Interviewer: How does a nanobody grip a largely helical surface that mixes an aromatic ring and small hydrophobic side chains with charged groups, which are costly to take out of water? The target is a carrier domain-containing protein from Streptomyces.

Target sequence: MDTPQAAHDRDIAWRIGRQVRSLLAVPDALTDDELAWADLFDHGLTSKEALVLVAWLKDEFGVNVQPRVVWGDPYVAALTELVASGGNGR

Starting nanobody: QVQLQESGGGLVQAGGSLRLSCAAAGRPVSEINVGWFRQAPGKEREFVGTMLPVTAITYYADSVKGRFIISRDNAKNTVYLQMNSLKPEDTAVYYCAAGPLRGLRLRSFDYWGQGTQVTVSS

Folding the sequences together gives this model.
């Protein structure tokens, strides 16, 4: 059974995953579930891409995320968690 | 300031099931990242799985994927590890561990329980 919140969270994860794929060097063979927990430093995350991602999260979800937070937890699953919580990261 | 206590270990035949519990005190399990680890004799501690506190997104090691399920009961402040289709190679001391909400790297778990023994006979 899929709750409305679970479906909403998966939509967030999917949208973040799509942006990450367009921004970084993510192999096509890597599934969305595998991407959720992939260390984005292994896929080319730099300070520049972290800033791009933060700006995009603001535009897409209305959440204010510091680049330091992305750098500290460089995972699609972590970003999804942050967006789902309303951006109350530190 | 999290205290963790595992329970539910025991002896089980291959193909059987067990459910482990990780009772937490000091912080709600809805605010911390709880992960499961295991250590077989003579081996290094290995990651088993984790559940993120807000989204409940789970991640499992390949060796247990499809057989182990993490769940939680916020009212009891407890995280569970349901272990199905157990194999002799699952024999280990199982630990739950907790870290900060944003500590998703395996090295980010600062608080550990004392462990519970699971033994799977062939």
């Amino acid at each position: 059974m899929d709750t409305p919140q679970a479906a909403h969270d998966r939509d967030i994860a999917w949208r973040i995953g799509r942006q990450v794929r367009s921004l970084l060097a993510v192999p096509d063979a890597l599934t969305d579930d595998e991407l959720a927990w992939a260390d984005l430093f292994d896929h080319g995350l730099t300070s520049k891409e972290a800033l791009v991602l933060v700006a995009w999260l603001k535009d897409e979800f209305g959440v204010n995320v510091q680049p330091r937070v992305v750098w500290g937890d460089p995972y699609v699953a972590a970003l999804t968690e942050l967006v789902a919580s309303g951006g109350n990261g530190r | 300031q999290v205290q963790l206590q595992e329970s539910g270990g025991g002896l089980v035949q291959a193909g059987g099931s067990l459910r482990l519990s990780c009772a937490a005190a000091g912080r709600p399990v809805s605010e911390i990242n709880v992960g499961w680890f295991r250590q077989a004799p003579g081996k290094e501690r290995e990651f088993v799985g984790t559940m993120l506190p807000v989204t409940a997104i789970t991640y499992y090691a390949d060796s247990v994927k499809g057989r182990f399920i993490i769940s939680r009961d916020n009212a009891k402040n407890t995280v569970y590890l349901q272990m199905n289709s157990l194999k002799p190679e699952d024999t280990a001391v199982y630990y739950c561990a907790a870290g900060p909400l944003r500590g998703l790297r395996l090295r980010s778990f600062d608080y550990w329980g004392q462990g519970t023994q699971v033994t799977v006979s062939s």

Designer: It has to cover the hydrophobic parts while leaving the charges with partners or solvent. All structures and binding effects here are computed, and none is measured. Numbering runs sequentially along each chain, not by an antibody scheme.

At the start, the binder's CDR2 loop does most of the work. Its Thr50, Leu52, Ile57 and Tyr59 gather around target Trp37, joined by Leu104 from CDR3, while Val54 and Thr55 hydrogen-bond to target Glu81. This design is our reference until a mutant improves on it.

Interviewer: How is the thermodynamic favourability of binding affected by Pro53Gly/Val54Leu?

Designer: It is predicted to fall sharply. In the reference, Pro53 rests against target Glu81, and Val54 touches Glu81, Ala84 and Ser85. The mutant has no reliable placement on the target. Trading rigid proline for flexible glycine may loosen the loop, though leucine could share the blame.

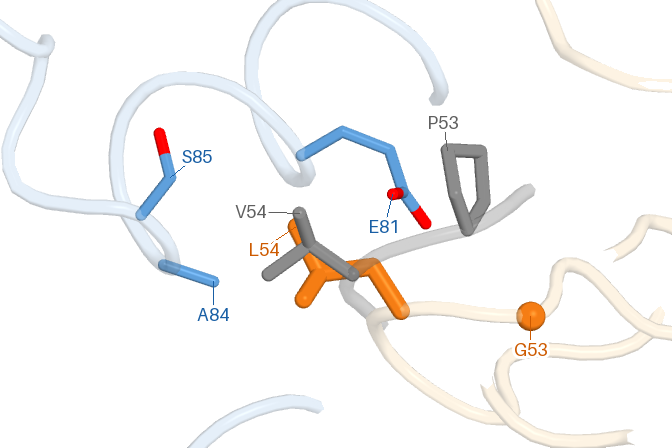
Pro53Gly/Val54Leu near target Glu81, Ala84 and Ser85, with old side chains gray, new ones orange and target residues blue. Here and below, any dashes link polar atoms that lie close in one sampled model; only those that persist from model to model count as bonds in the text.

Interviewer: What does Tyr59Lys do to the strength of the complex?

Designer: It strengthens it in the prediction, so this becomes the reference. Lysine lies against target Trp37 as tyrosine does, and binder Ile57 gains contact with target Ala77. A flexible chain may fit beside the indole ring more easily, and its positive charge could suit the ring's electron-rich face.

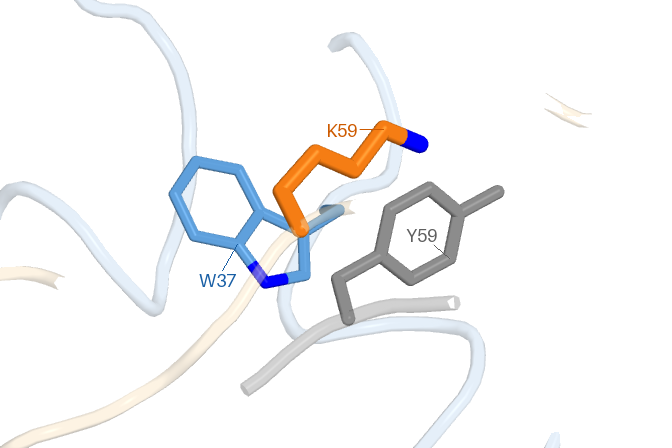
Tyr59Lys beside target Trp37.

Interviewer: How does Leu104Tyr/Arg105Pro change affinity for the target?

Designer: It probably raises it, by the prediction, and both replacements carry forward. The binder shifts, and position 104 leaves target Trp37 for Val69. Pro105 grazes target Asp73, whereas the arginine has no lasting contact. Binder Leu106 now touches target Ala78 and Asp73, hydrogen-bonding to the latter through the backbone. The pair seems to give CDR3 a foothold of its own.

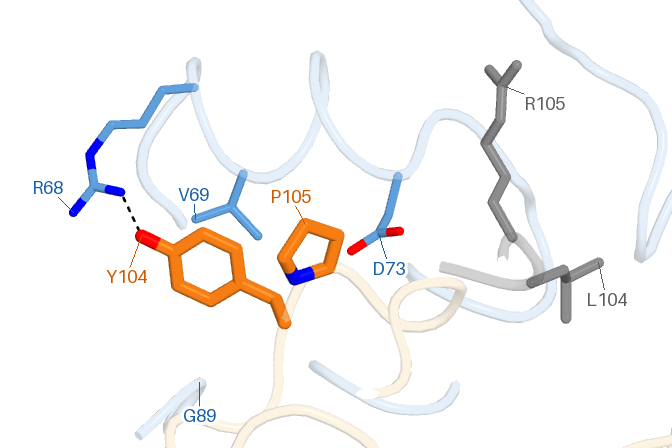
Leu104Tyr/Arg105Pro near target Arg68, Val69 and Asp73, with the old binder laid onto the new pose.

Interviewer: If the binder carried Leu52Arg/Gly103Met, would its binding get stronger?

Designer: No, it is expected to weaken greatly, and no dependable pose emerges. Leu52 normally sits among target Trp37, Ala77 and Glu81, while Gly103 only skims the target's Gly89 and Arg90. Arginine may be too long and polar for leucine's niche, even with a glutamate nearby, or methionine may disturb CDR3.

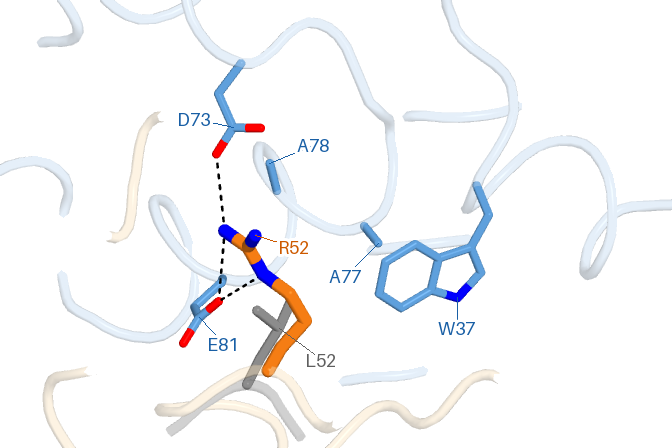
Leu52Arg among target Trp37, Ala77 and Glu81.

Interviewer: Up, down, or flat: binding after Pro53Lys/Thr55His?

Designer: Far down, as modelled. Thr55 fits against target Asp9, Thr80 and Glu81, bonding to Glu81 through both backbone and side chain. The mutant's position is too uncertain to assign contacts, but losing that hydroxyl along with the proline plausibly undoes the loop's grip.

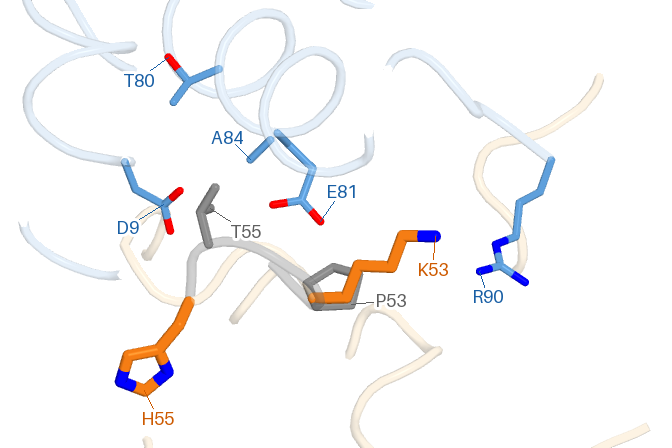
Pro53Lys/Thr55His near target Asp9, Thr80 and Glu81, with the mutant laid onto the reference pose.

Interviewer: Does Val54Ile/Lys59Tyr make binding more or less favourable?

Designer: Less, in the prediction. Isoleucine keeps valine's contacts with target Glu81, Ala84 and Ser85, and tyrosine still meets Trp37, so the contacts don't explain the loss. Undoing the helpful lysine replacement is a likely contributor.

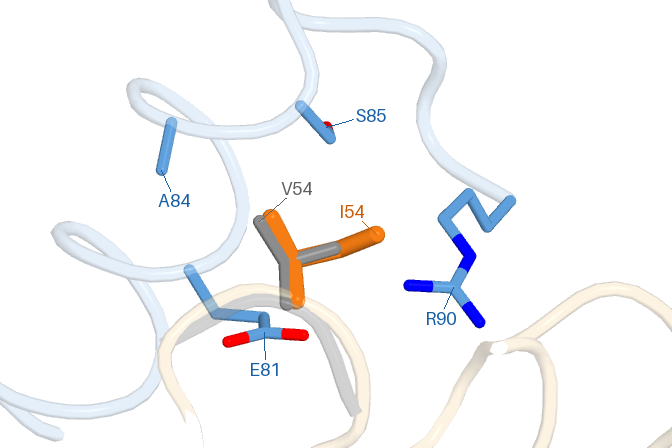
Val54Ile beside target Glu81, Ala84 and Ser85.

Interviewer: What does Pro53Ile/Thr58Ile do to the complex?

Designer: It is predicted to weaken it severely, leaving no trustworthy pose. In the reference, Pro53 touches target Glu81 and Thr58 makes a backbone hydrogen bond to Trp37. Isoleucine could make that bond in principle, so I suspect altered loop shape. This is another failure involving the proline, though again in company.

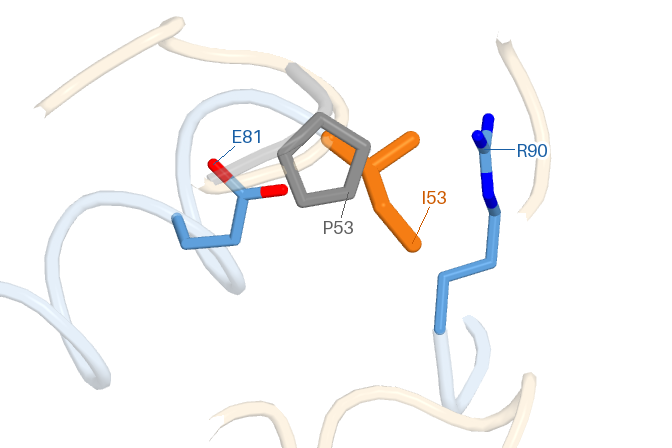
Pro53Ile near target Glu81 and Arg90.

Interviewer: How does Glu31Gln change affinity?

Designer: It probably lowers it, according to the model. Glu31, in CDR1, brushes target Arg90, while glutamine makes no lasting contact. Binder Leu106 also loses its packing against target Asp73 and Ala78. Since the side chains are similar in size, the negative charge may help orient the binder.

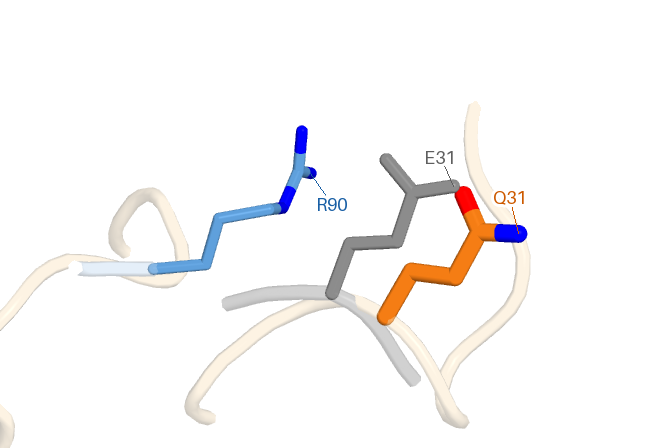
Glu31Gln near target Arg90.

Interviewer: With Leu52Tyr/Leu106Gly, would binding get stronger?

Designer: No, the predicted binding is much weaker. Tyrosine keeps leucine's contacts at position 52 and adds target Ala78, but Gly106 loses Asp73 and Ala78, hydrogen bond included. The pose moves, and binder Tyr104 comes off target Val69. Losing the CDR3 foothold seems to outweigh anything the larger ring offers.

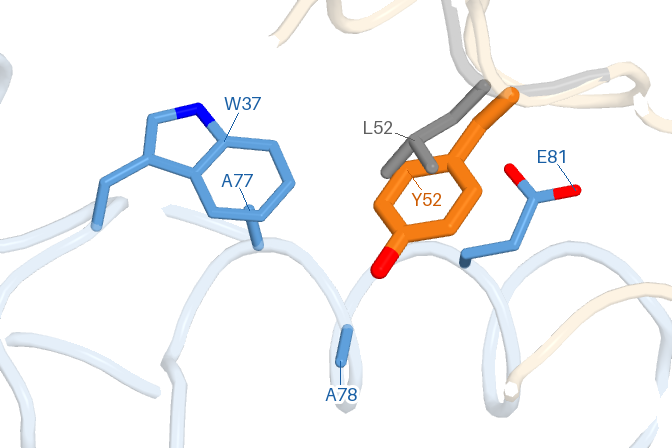
Leu52Tyr among target Trp37, Ala77, Ala78 and Glu81.

Interviewer: Up, down, or flat after Tyr104Phe/Arg107Met?

Designer: Up, in the prediction, making this the reference. Phe104 retains target Val69 and adds Arg68 and Gly72. Met107 settles against target Trp37, where arginine makes only glancing contact with Trp37, Asp73 and Tyr75. Both replacements remove polar groups, which may make burial cheaper, but their shares can't be separated.

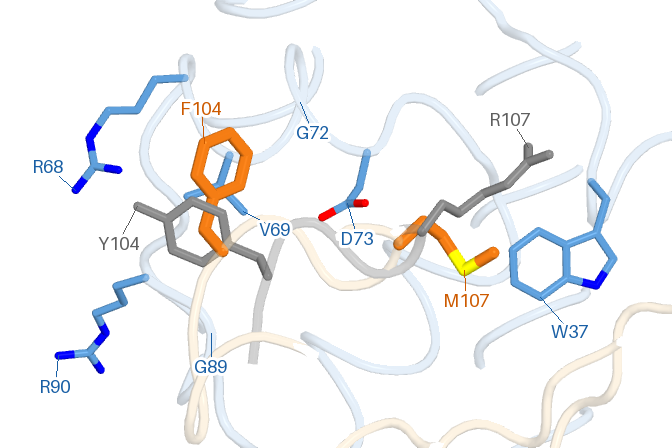
Tyr104Phe/Arg107Met with target Trp37, Arg68, Val69 and Gly72.

Interviewer: How is the favourability of binding affected by Leu52Ser/Val54Phe?

Designer: The computed drop is large. Ser52 gains a hydrogen bond to target Glu81 but loses Ala77. Phe54 keeps the backbone bond and Ser85, yet gives up valine's packing against Glu81 and Ala84. Binder Thr50 and Leu106 pick up contacts around Trp37, while Phe104 leaves target Val69. The new bond apparently cannot repay the disrupted hydrophobic fit.

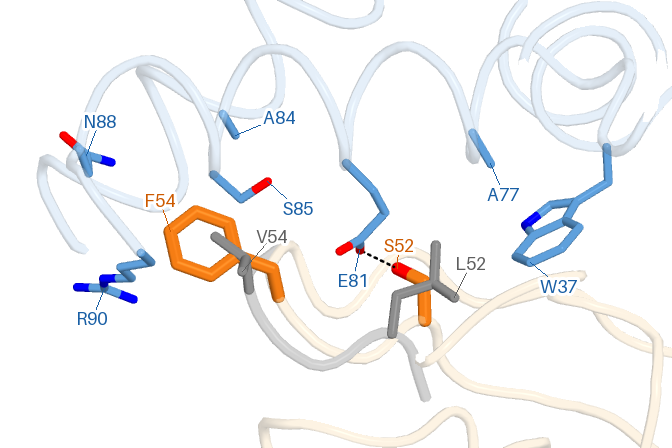
Leu52Ser/Val54Phe near target Trp37, Ala77, Glu81 and Ser85.

Interviewer: What does Thr58Trp/Lys59Trp do to the strength of the complex?

Designer: It weakens it considerably, as modelled. Both positions keep their contacts with target Trp37, and binder Thr50 joins them, but Leu106 loses its packing against target Asp73 and Glu81. Adjacent bulky rings may interfere with how CDR3 seats, and the lysine's charge is gone too.

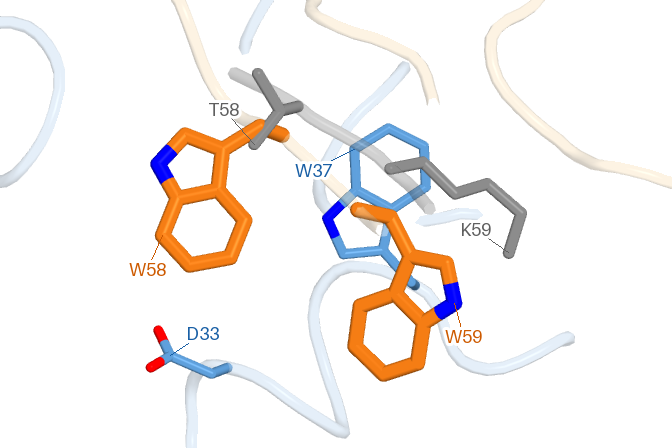
Thr58Trp/Lys59Trp near target Asp33 and Trp37.

Interviewer: How does Val54Ser/Gly99Gln change affinity?

Designer: It probably raises it, by the prediction, and both replacements join the reference. Serine gives up packing against target Glu81 and Ala84, but keeps Ser85 and the backbone bond, and adds a side-chain hydrogen bond to Glu81. A hydroxyl is a natural partner for a carboxylate. Position 99 has no lasting target contact either way, though glutamine might shape CDR3, where Met107 now reaches target Tyr75.

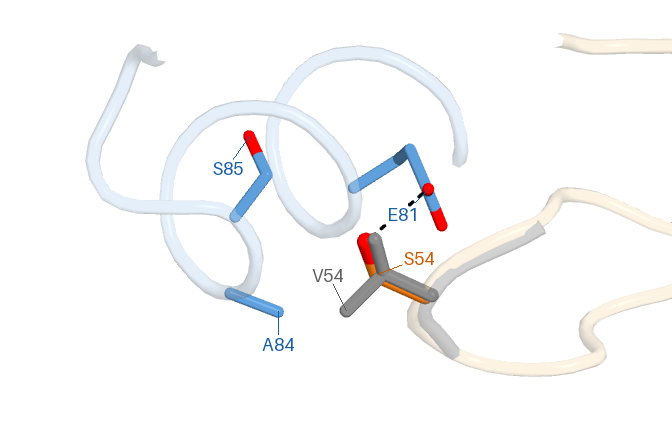
Val54Ser beside target Glu81, Ala84 and Ser85.

Interviewer: If the binder carried Pro105Phe, would binding get stronger?

Designer: No, it is expected to weaken markedly. Proline only skims target Gly72 and Asp73, whereas phenylalanine lies against Gly72 and makes a backbone bond to Asp73. Binder Leu101 also reaches target Arg90. But Met107 loses its own backbone bond to Asp73 and its contact with Tyr75. Proline's value seems to lie in positioning its neighbours.

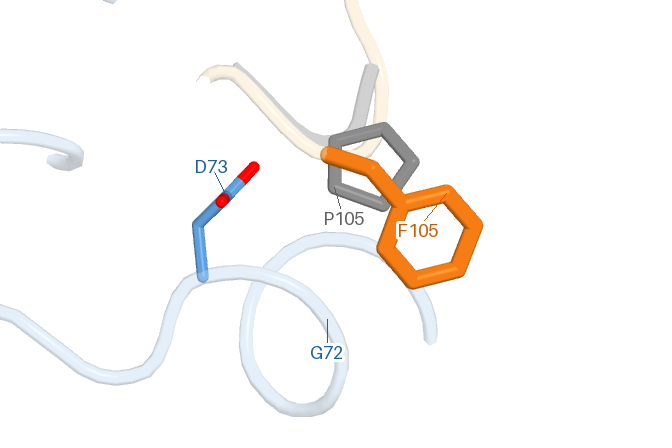
Pro105Phe beside target Gly72 and Asp73.

Interviewer: Up, down, or flat after Ser54Phe/Arg102Ala?

Designer: Well down, in the prediction. Phenylalanine adds contact with target Ala84 but cannot make serine's side-chain bond to Glu81. Ala102 loses the arginine's faint touch on target Gly89. The missing hydroxyl is a plausible cause, although removing the arginine may also matter.

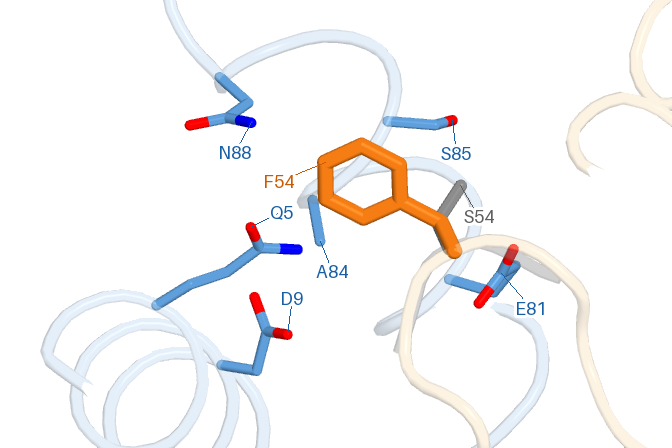
Ser54Phe near target Glu81, Ala84 and Ser85.

Interviewer: How is the favourability of binding affected by Ser54Leu/Phe104Leu?

Designer: It is predicted to go down. Leu54 likewise trades the side-chain bond to target Glu81 for contact with Ala84. Leu104 only grazes target Arg68 and Asp73, where phenylalanine sits firmly against Arg68 and Val69, and binder Met107 loses target Tyr75. Both loops appear to give something up.

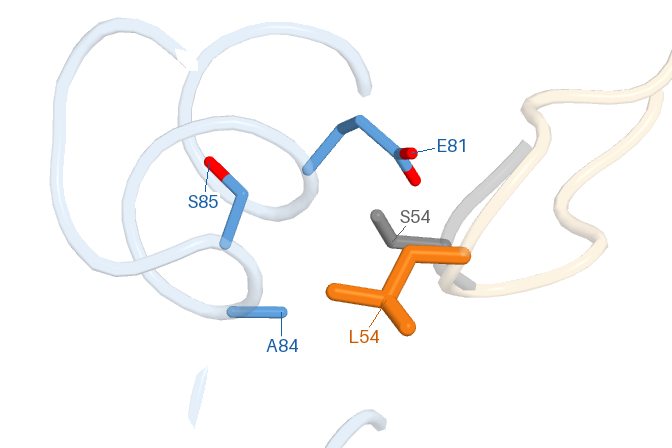
Ser54Leu beside target Glu81, Ala84 and Ser85.

Interviewer: Which design comes out best overall?

Designer: The one carrying Val54Ser/Tyr59Lys/Gly99Gln/Leu104Phe/Arg105Pro/Arg107Met. Its predicted binding is far better than the starting nanobody's, and its interface is modelled with confidence.

Final sequence: QVQLQESGGGLVQAGGSLRLSCAAAGRPVSEINVGWFRQAPGKEREFVGTMLPSTAITKYADSVKGRFIISRDNAKNTVYLQMNSLKPEDTAVYYCAAQPLRGFPLMSFDYWGQGTQVTVSS

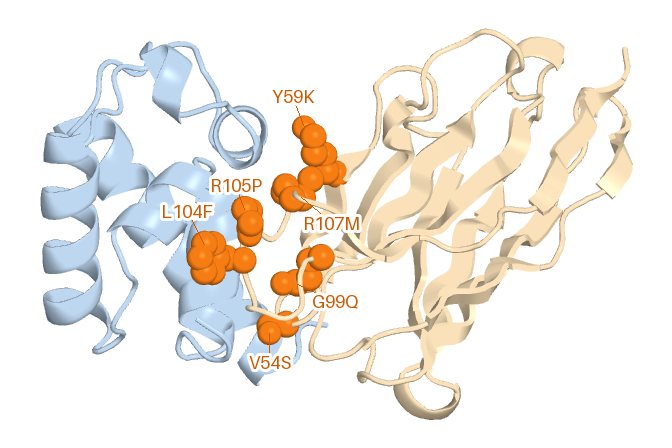
The final complex, with the target pale blue, the binder pale orange and side chains that differ from the start as orange spheres.

Interviewer: So what does this target want from a binder?

Designer: The predictions favor hydrophobic cover around target Trp37 and Ala77, supplied by binder Leu52 and Ile57, with Met107 and Lys59 also against the tryptophan and Thr58 bonding to it through the backbone. At target Glu81 they favor small hydroxyl side chains, the binder's Ser54 and Thr55, next to a rigid Pro53.

In CDR3, they favor an aromatic ring at 104 against target Arg68 and Val69, proline at 105, and hydrophobic residues at 106 and 107 with backbone bonds to target Asp73. An acidic residue at binder position 31, near target Arg90, also looks worth keeping.

They argue against replacing either proline, swapping out Leu52, stripping the side chain from 106, or putting bulky rings at 54, 58 or 59. Most of that evidence comes from paired replacements, so individual preferences remain inferences. Throughout, a new contact is a poor bargain in these predictions when it comes with the loss of a neighbour's hold on the target.